User: The target is a four helix bundle protein from the Parcubacteria group, possibly a single domain of it: MYKFQPKKPIRSFRDLEVYQKTLECAVIFSTDIKPQLAKLNYDLLEGMTNCALSLPLYIAESHGMRFSDFKLAVATLEKAMQGCNKMVVYLEQSAGIYAGKIPTDMLLDISRRYMDVRGKMWRLEKSWQKFRQADQNLARLKK

The starting binder is a 68-residue minibinder: DDADDEEVMDALAQLAAQLRREGLSEEEAYRIYRDEFERLSARRRSPSESDRDARELIDDGFALIFAR

Modelled complex:
């Protein structure tokens, strides 16, 4: 029988909501949206696919680098935010272009999820900057 | 209420840095840190949804300081 609470959780990228939600959206896109847009010959489908699939990879890369290369970690997280913006545009284009031919409520629901997760990415970045700055400032003031 | 979240995050960032500087074990520091988060959150008018999001951020931020 252990006598203490577990040591503090060390959070892997897999525990981040931004990873989980972008992965979930990429799966929904690949299984439920991409085949329908392929049948409709959406001109930007290849770019849309690459964008959707890259976002959880960017989150994992960014989180993995935050100790060794903080500037690159932030820049990589910002690429993921840009990717969320692109997914919103791709989904809204598809809903507009193919109204009546594809379930547009599903496209717009996924678009809203990308907008929401972009906001969470932004808060994650600001948190990283705040905690890193606080640690650096305190170390400097010690002297 | 973004301003309130900023103040909470500022206070917790400063606390985590101070606890690391004082040389506490990670486990003891995290207890103090989480107790302070709960105290600050109880003072807000605040919804549980905002608190869950903040909890993820403070846990990740604590690790950013203490895993170094």
């Amino acid at each position: 029988m252990y006598k203490f609470q577990p040591k503090k959780p060390i959070r892997s990228f897999r525990d981040l909501e931004v990873y989980q939600k972008t992965l979930e959206c990429a799966v929904i896109f690949s299984t439920d949206i991409k085949p329908q847009l392929a049948k409709l010959n959406y001109d930007l489908l290849e770019g849309m696919t690459n964008c959707a699939l890259s976002l959880p990879l960017y989150i994992a890369e960014s989180h993995g680098m935050r100790f060794s290369d903080f500037k690159l970690a932030v820049a990589t997280l910002e690429k993921a935010m840009q990717g969320c913006n692109k997914m919103v545009v791709y989904l809204e284009q598809s809903a507009g272009i193919y109204a009546g031919k594809i379930p547009t409520d599903m496209l717009l629901d996924i678009s809203r999820r990308y907008m929401d997760v972009r906001g969470k990415m932004w808060r994650l970045e600001k948190s990283w900057q705040k905690f890193r700055q606080a640690d650096q400032n305190l170390a400097r003031l010690k002297k | 209420d973004d301003a309130d979240d900023e103040e909470v995050m500022d206070a917790l960032a400063q606390l985590a840095a101070q606890l690391r500087r004082e040389g506490l074990s990670e486990e003891e520091a995290y207890r103090i840190y989480r107790d302070e988060f709960e105290r600050l959150s109880a003072r807000r008018r605040s919804p549980s949804e905002s608190d869950r999001d903040a909890r993820e951020l403070i846990d990740d931020g604590f690790a950013l300081i203490f895993a170094r």

Where do they meet?

Reply: The binder's first helix lies against target Lys130, Phe131 and Leu138, and its second touches target Lys8 and Pro9. Its third runs from target Leu16 and Arg123 past Trp128 to Phe67, a surface mixing hydrophobic and charged side chains. All structures and binding outcomes here are computed, not measured. Each variant mutates the parent, meaning the best binder so far.

User: What does Ala13Tyr + Leu57Val do?

Reply: It brings a large predicted loss, with no reliable binding pose. In the parent, Ala13 sits against target Lys130 and Phe131, and Leu57 against target Arg123, Leu124 and Ser127. Tyrosine may be too bulky and valine too short, but either could be responsible.

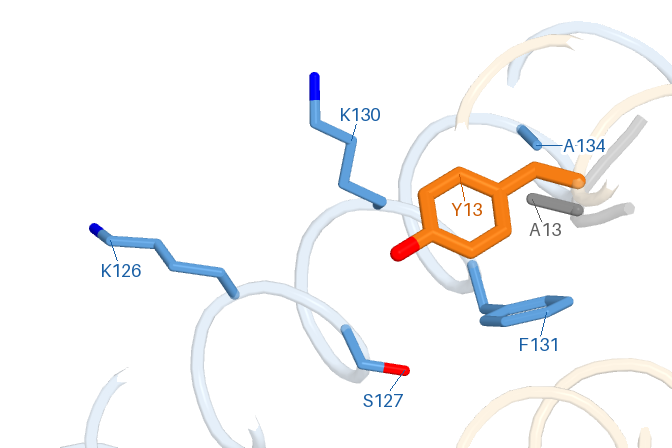
Ala13Tyr near target Lys130 and Phe131, with the old side chain gray, the new one orange and target residues blue. Each close-up shows one of several predicted models, with close polar atoms joined by dashes; a bond that most other predictions lack is treated as absent in the text.

User: And Met9Ile + Arg20Val + Glu27Asp + Leu57Ala?

Reply: A loss is predicted, again without a dependable pose. Binder Arg20 and Glu27 have little contact to lose, so likelier causes are changing Met9, which rests on target Lys130 and Phe131, or trimming Leu57.

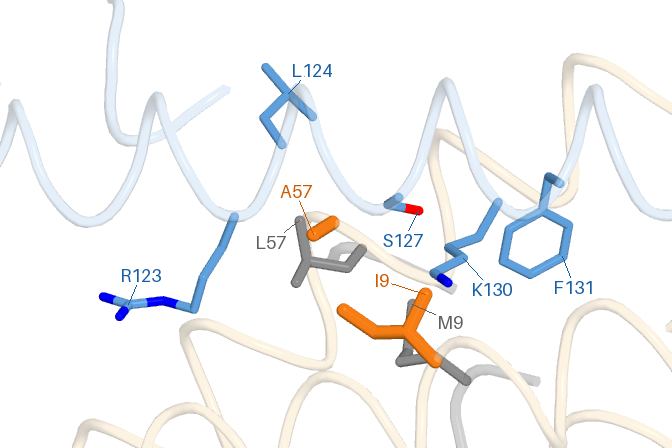
Met9Ile and Leu57Ala with target Arg123, Leu124, Ser127, Lys130 and Phe131.

User: What about Asp60Glu + Leu64Ile?

Reply: This pair gives a large predicted gain and becomes the parent. Both sit in the third helix. Glu60 keeps aspartate's hydrogen bonds to target His63 and Trp128 and, being one carbon longer, also forms a salt bridge with Arg66 and touches Leu16 and Leu124. Ile64 retains target Arg66 and Trp128 while trading Phe67 for Phe70, Phe131 and Arg132. Binder Leu57 also gains a backbone hydrogen bond to target Ser127. Both mutations plausibly help, though their shares are unknown.

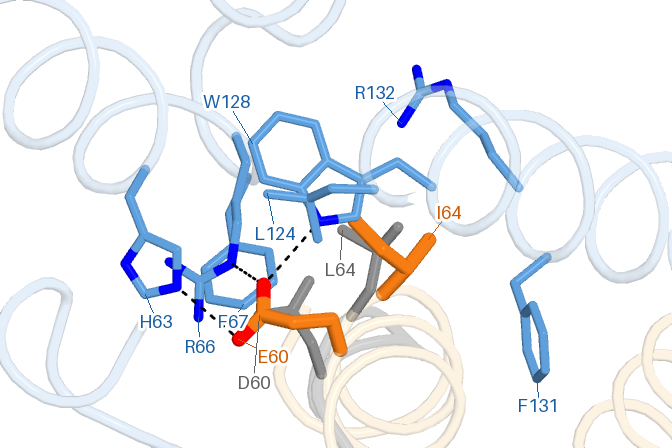
Asp60Glu and Leu64Ile among target His63, Arg66, Trp128 and Phe131.

User: How does Arg55Lys + Ile64Val fare?

Reply: The predicted loss is large. Binder position 55 makes no lasting contact with either side chain. Valine, a methyl group smaller than isoleucine, keeps target Trp128 and Arg132 but loses Arg66, Phe70 and Phe131, suggesting an underfilled aromatic pocket.

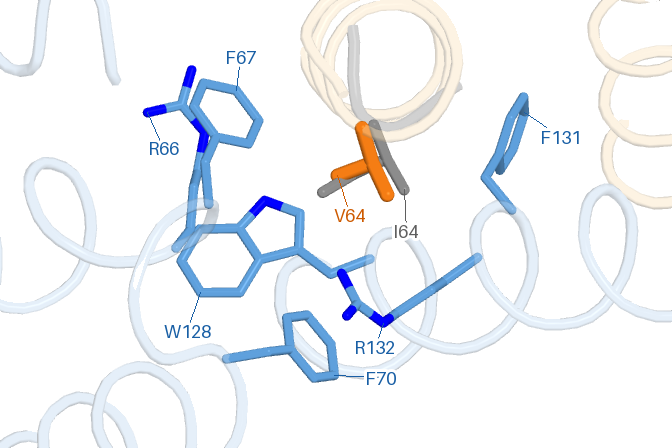
Ile64Val with target Arg66, Phe70, Trp128, Phe131 and Arg132.

User: And Asp59Gly?

Reply: That produces a large predicted loss. Asp59 leans on target Pro9, whereas glycine makes no stable contact. Glycine's flexibility may also loosen the third helix right beside binder Glu60.

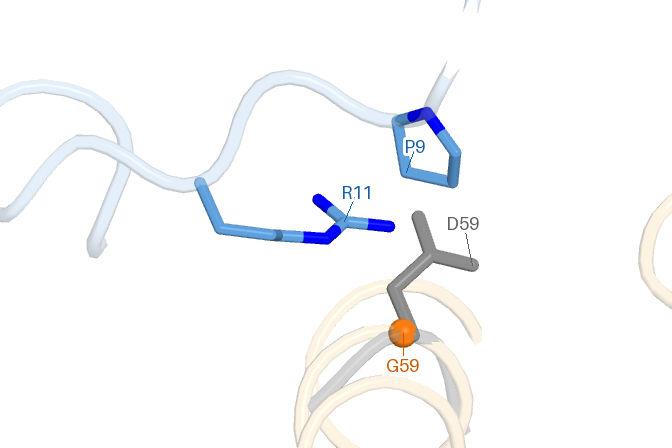
Asp59Gly beside target Pro9 and Arg11.

User: What happens with Arg68Tyr?

Reply: The models predict a large loss. The binder's terminal arginine only grazes target Phe67, while tyrosine hydrogen-bonds to the backbone of target Arg66 and Phe67 and rests against Arg132. These added contacts leave the loss unexplained.

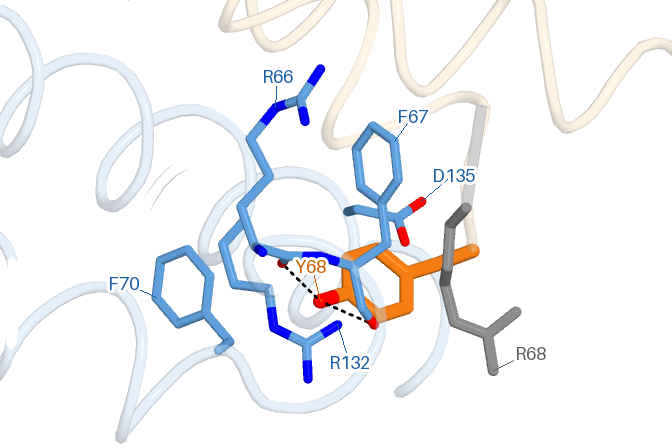
Arg68Tyr near target Arg66, Phe67 and Arg132.

User: What about Ala54Leu?

Reply: It yields a predicted gain and is carried forward. Neither side chain has a lasting target contact, although binder Asp5 acquires a salt bridge to target Arg123. The effect may be indirect, perhaps through packing between the binder's helices.

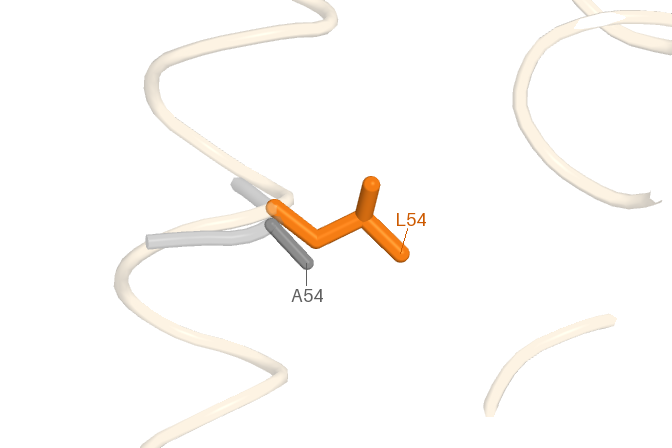
Ala54Leu, with no target residue near enough to draw.

User: And Asp5Gly + Ala17Val + Arg21Glu + Glu60Leu?

Reply: Together they cause a large predicted loss. Leu60 keeps only target Leu16, giving up the hydrogen bonds to His63 and Trp128 and the salt bridge to Arg66. Gly5 forfeits the bridge to target Arg123. Val17 keeps alanine's contacts, and Glu21 gains a bridge to target Lys142. Removing Glu60's polar network is the likeliest cause, though it is not tested alone.

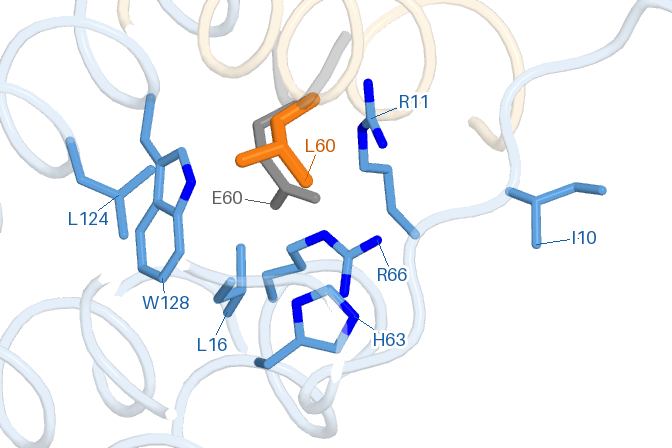
Glu60Leu with target Leu16, His63, Arg66 and Trp128.

User: How about Glu56Ser?

Reply: Here the prediction is a loss. Glu56 lies against target Leu16 and hydrogen-bonds to the backbone of Glu17. Serine does neither, probably because it is too short.

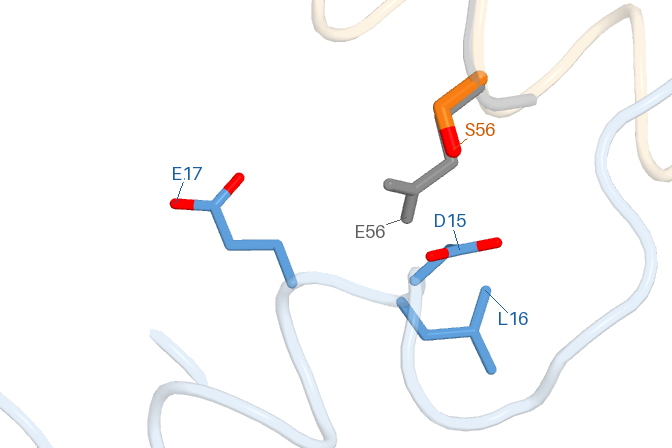
Glu56Ser beside target Asp15, Leu16 and Glu17.

User: What does Glu6Trp + Glu26His + Asp53Tyr + Gly61Glu do?

Reply: A large predicted loss follows, with no trustworthy pose. Tyrosine cannot keep Asp53's salt bridge to target Lys120, and glutamate may crowd the spot where Gly61 skims target Ser127 and Phe131. Binder Glu6 and Glu26 touch the target only lightly. No single culprit can be identified.

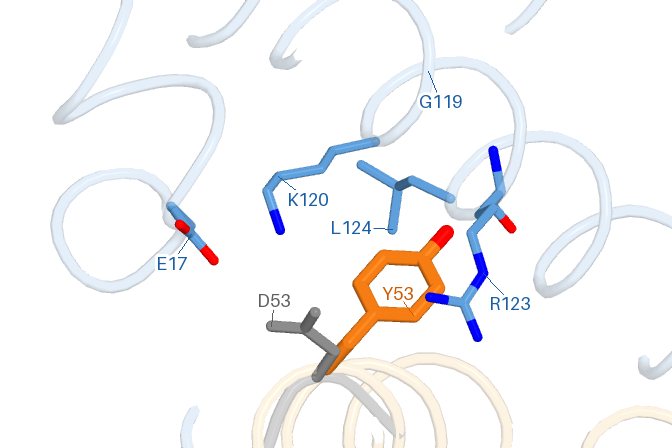
Asp53Tyr, overlaid on the parent's pose, near target Glu17, Lys120 and Arg123.

User: And Glu56Gln + Ala67Asn?

Reply: Predicted binding is essentially unchanged, so the parent stays. Gln56 preserves glutamate's contacts and adds a hydrogen bond to the backbone of target Asp15. Asn67 touches target Phe67, as alanine does. Length and hydrogen bonding seem to matter more than negative charge at binder position 56.

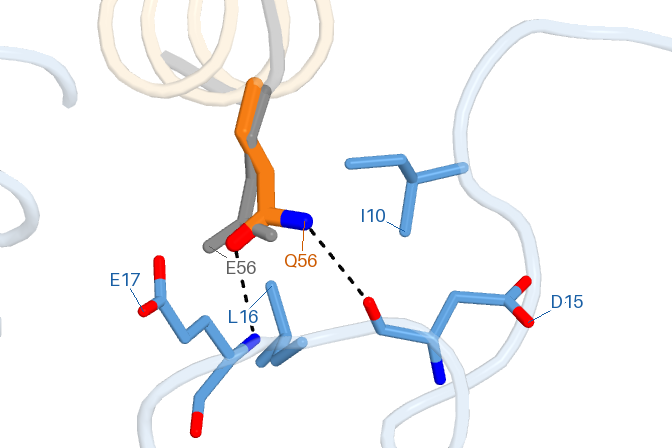
Glu56Gln with target Asp15, Leu16 and Glu17.

User: What about Met9Leu + Arg20Lys + Asp53Glu + Glu56Gln?

Reply: The set earns a predicted gain and becomes the parent. Lys20 forms a salt bridge with target Asp135, which arginine only brushes. Glu53 bridges both target Lys120 and Arg123, where aspartate bridges Lys120 alone and sits near the like-charged Glu17. Gln56 again bonds to the target backbone, and Leu9 keeps target Lys130 and Phe131 but loses Ser127. Better charge pairing is a plausible reason, though no mutation is isolated.

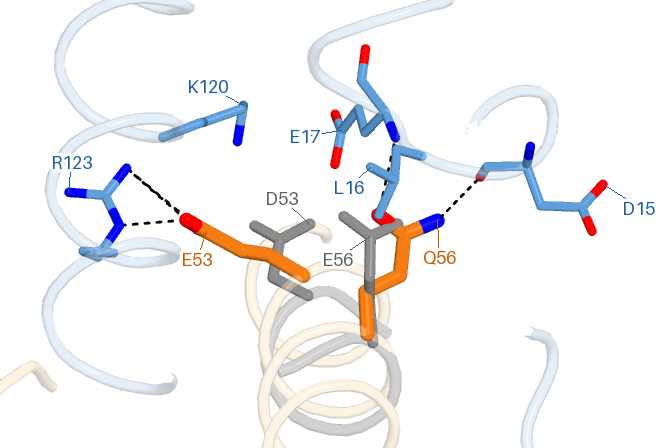
Glu56Gln and Asp53Glu with target Asp15, Leu16, Glu17, Lys120 and Arg123.

User: And Ile58Ala + Ile65Val?

Reply: A gain is predicted, and both are kept. Val65 holds isoleucine's contacts with target Phe131 and Asp135, while position 58 goes from no lasting contact to grazing Phe131. Binder Leu12 and Ala16 now also reach target Phe131, and binder Glu6 bridges to target Lys126. The smaller side chains may let the first helix settle closer.

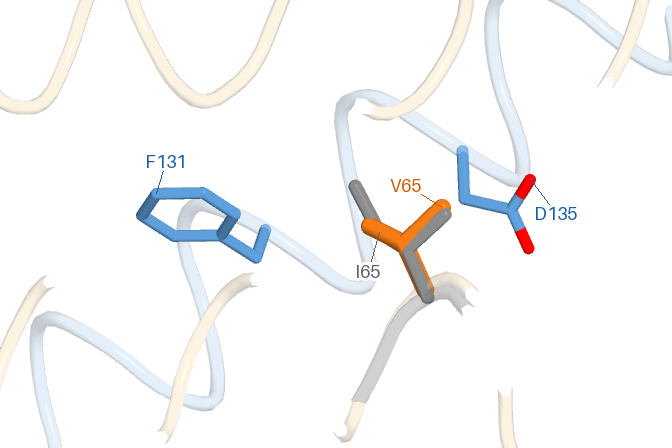
Ile65Val beside target Phe131 and Asp135.

User: How does Ala13Thr fare?

Reply: It leads to a predicted loss. Threonine still touches target Lys130 and Phe131, but binder Leu12 and Ala16 lose target Phe131, and binder Ala17 loses target Leu138, despite new contacts elsewhere. The extra bulk probably props the first helix away, which would also fit the earlier tyrosine variant.

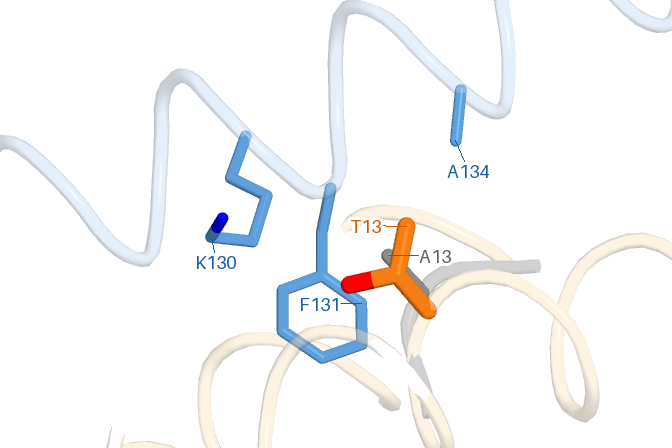
Ala13Thr against target Lys130, Phe131 and Ala134.

User: What about Gln18Arg?

Reply: The prediction hardly moves, and the parent stands. Both side chains merely skim target Leu138, so this first-helix position appears peripheral.

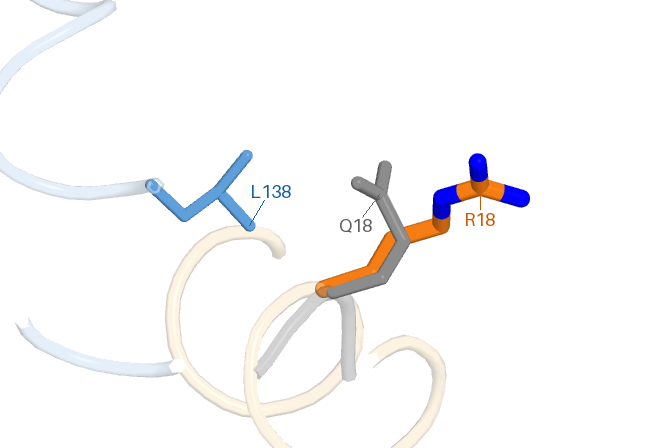
Gln18Arg near target Leu138.

User: And Glu6Asp + Gln18Arg?

Reply: Neither gain nor loss is predicted, so these are not kept. The shorter Asp6 gives up salt bridges to target Lys126 and Lys130, while Arg18 now rests on target Leu138. Either those bridges contribute little or the changes offset each other.

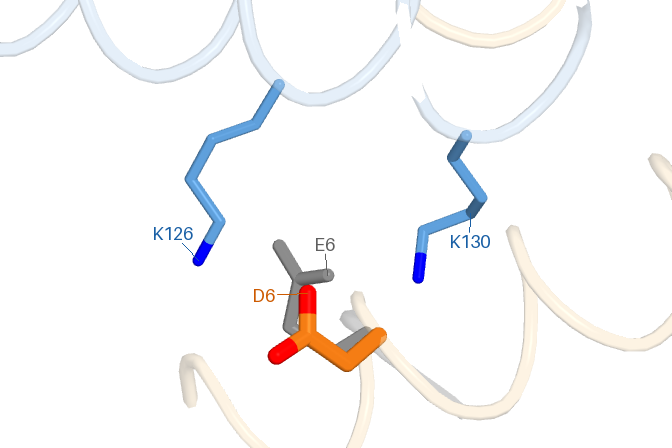
Glu6Asp beside target Lys126 and Lys130.

User: What does Asp59Glu do?

Reply: It leaves predicted binding about level, and the parent remains. Asp59 in this parent touches target Pro9 and forms a salt bridge with Arg11; glutamate contacts target Ile10 instead. Those particular contacts thus seem replaceable, and the loss with glycine may reflect a looser helix or the lack of any side chain.

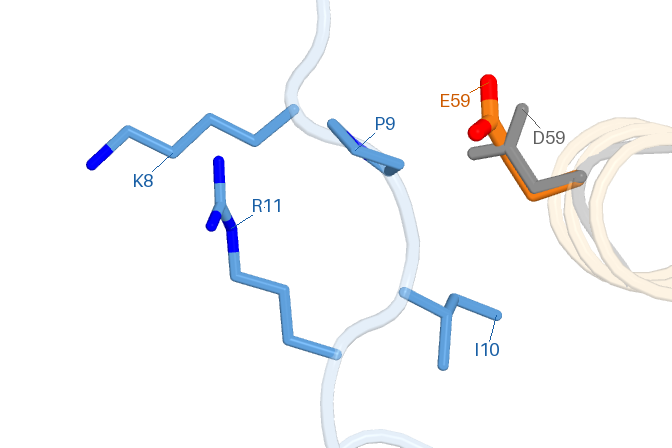
Asp59Glu with target Lys8, Pro9, Ile10 and Arg11.

User: Which design is best overall?

Reply: It carries Met9Leu + Arg20Lys + Asp53Glu + Ala54Leu + Glu56Gln + Ile58Ala + Asp60Glu + Leu64Ile + Ile65Val, with a large predicted gain over the start and a confidently modelled interface.

Its sequence is: DDADDEEVLDALAQLAAQLKREGLSEEEAYRIYRDEFERLSARRRSPSESDRELRQLADEGFAIVFAR

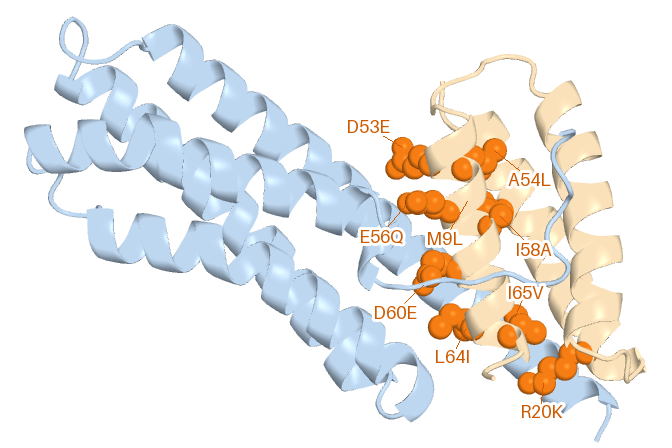
The final complex, with the target pale blue, the binder pale orange and side chains that differ from the start as orange spheres.

User: So what does this target want from a binder?

Reply: The predictions favor an interface centered on the binder's third helix. Glutamate at 60 pairs with target His63, Arg66 and Trp128, and isoleucine at 64 fills the pocket around target Phe70, Trp128 and Phe131. Leucine at 57 covers target Leu124, a long polar side chain at 56 reaches the target backbone around Glu17, and glutamate at 53 meets target Lys120 and Arg123.

Around target Phe131, they favor compact residues: alanine at binder positions 13 and 58 and valine at 65, with lysine at 20 facing target Asp135. Leucine at 54 seems to help indirectly, while positions 6 and 18 tolerate the changes tried.

They disfavor threonine at 13, serine at 56, glycine at 59 and tyrosine at 68, each tested alone. With less certainty, since these come in combinations, they also argue against shortening 57 or 64, tyrosine at 13 or 53, and a hydrophobic replacement for Glu60.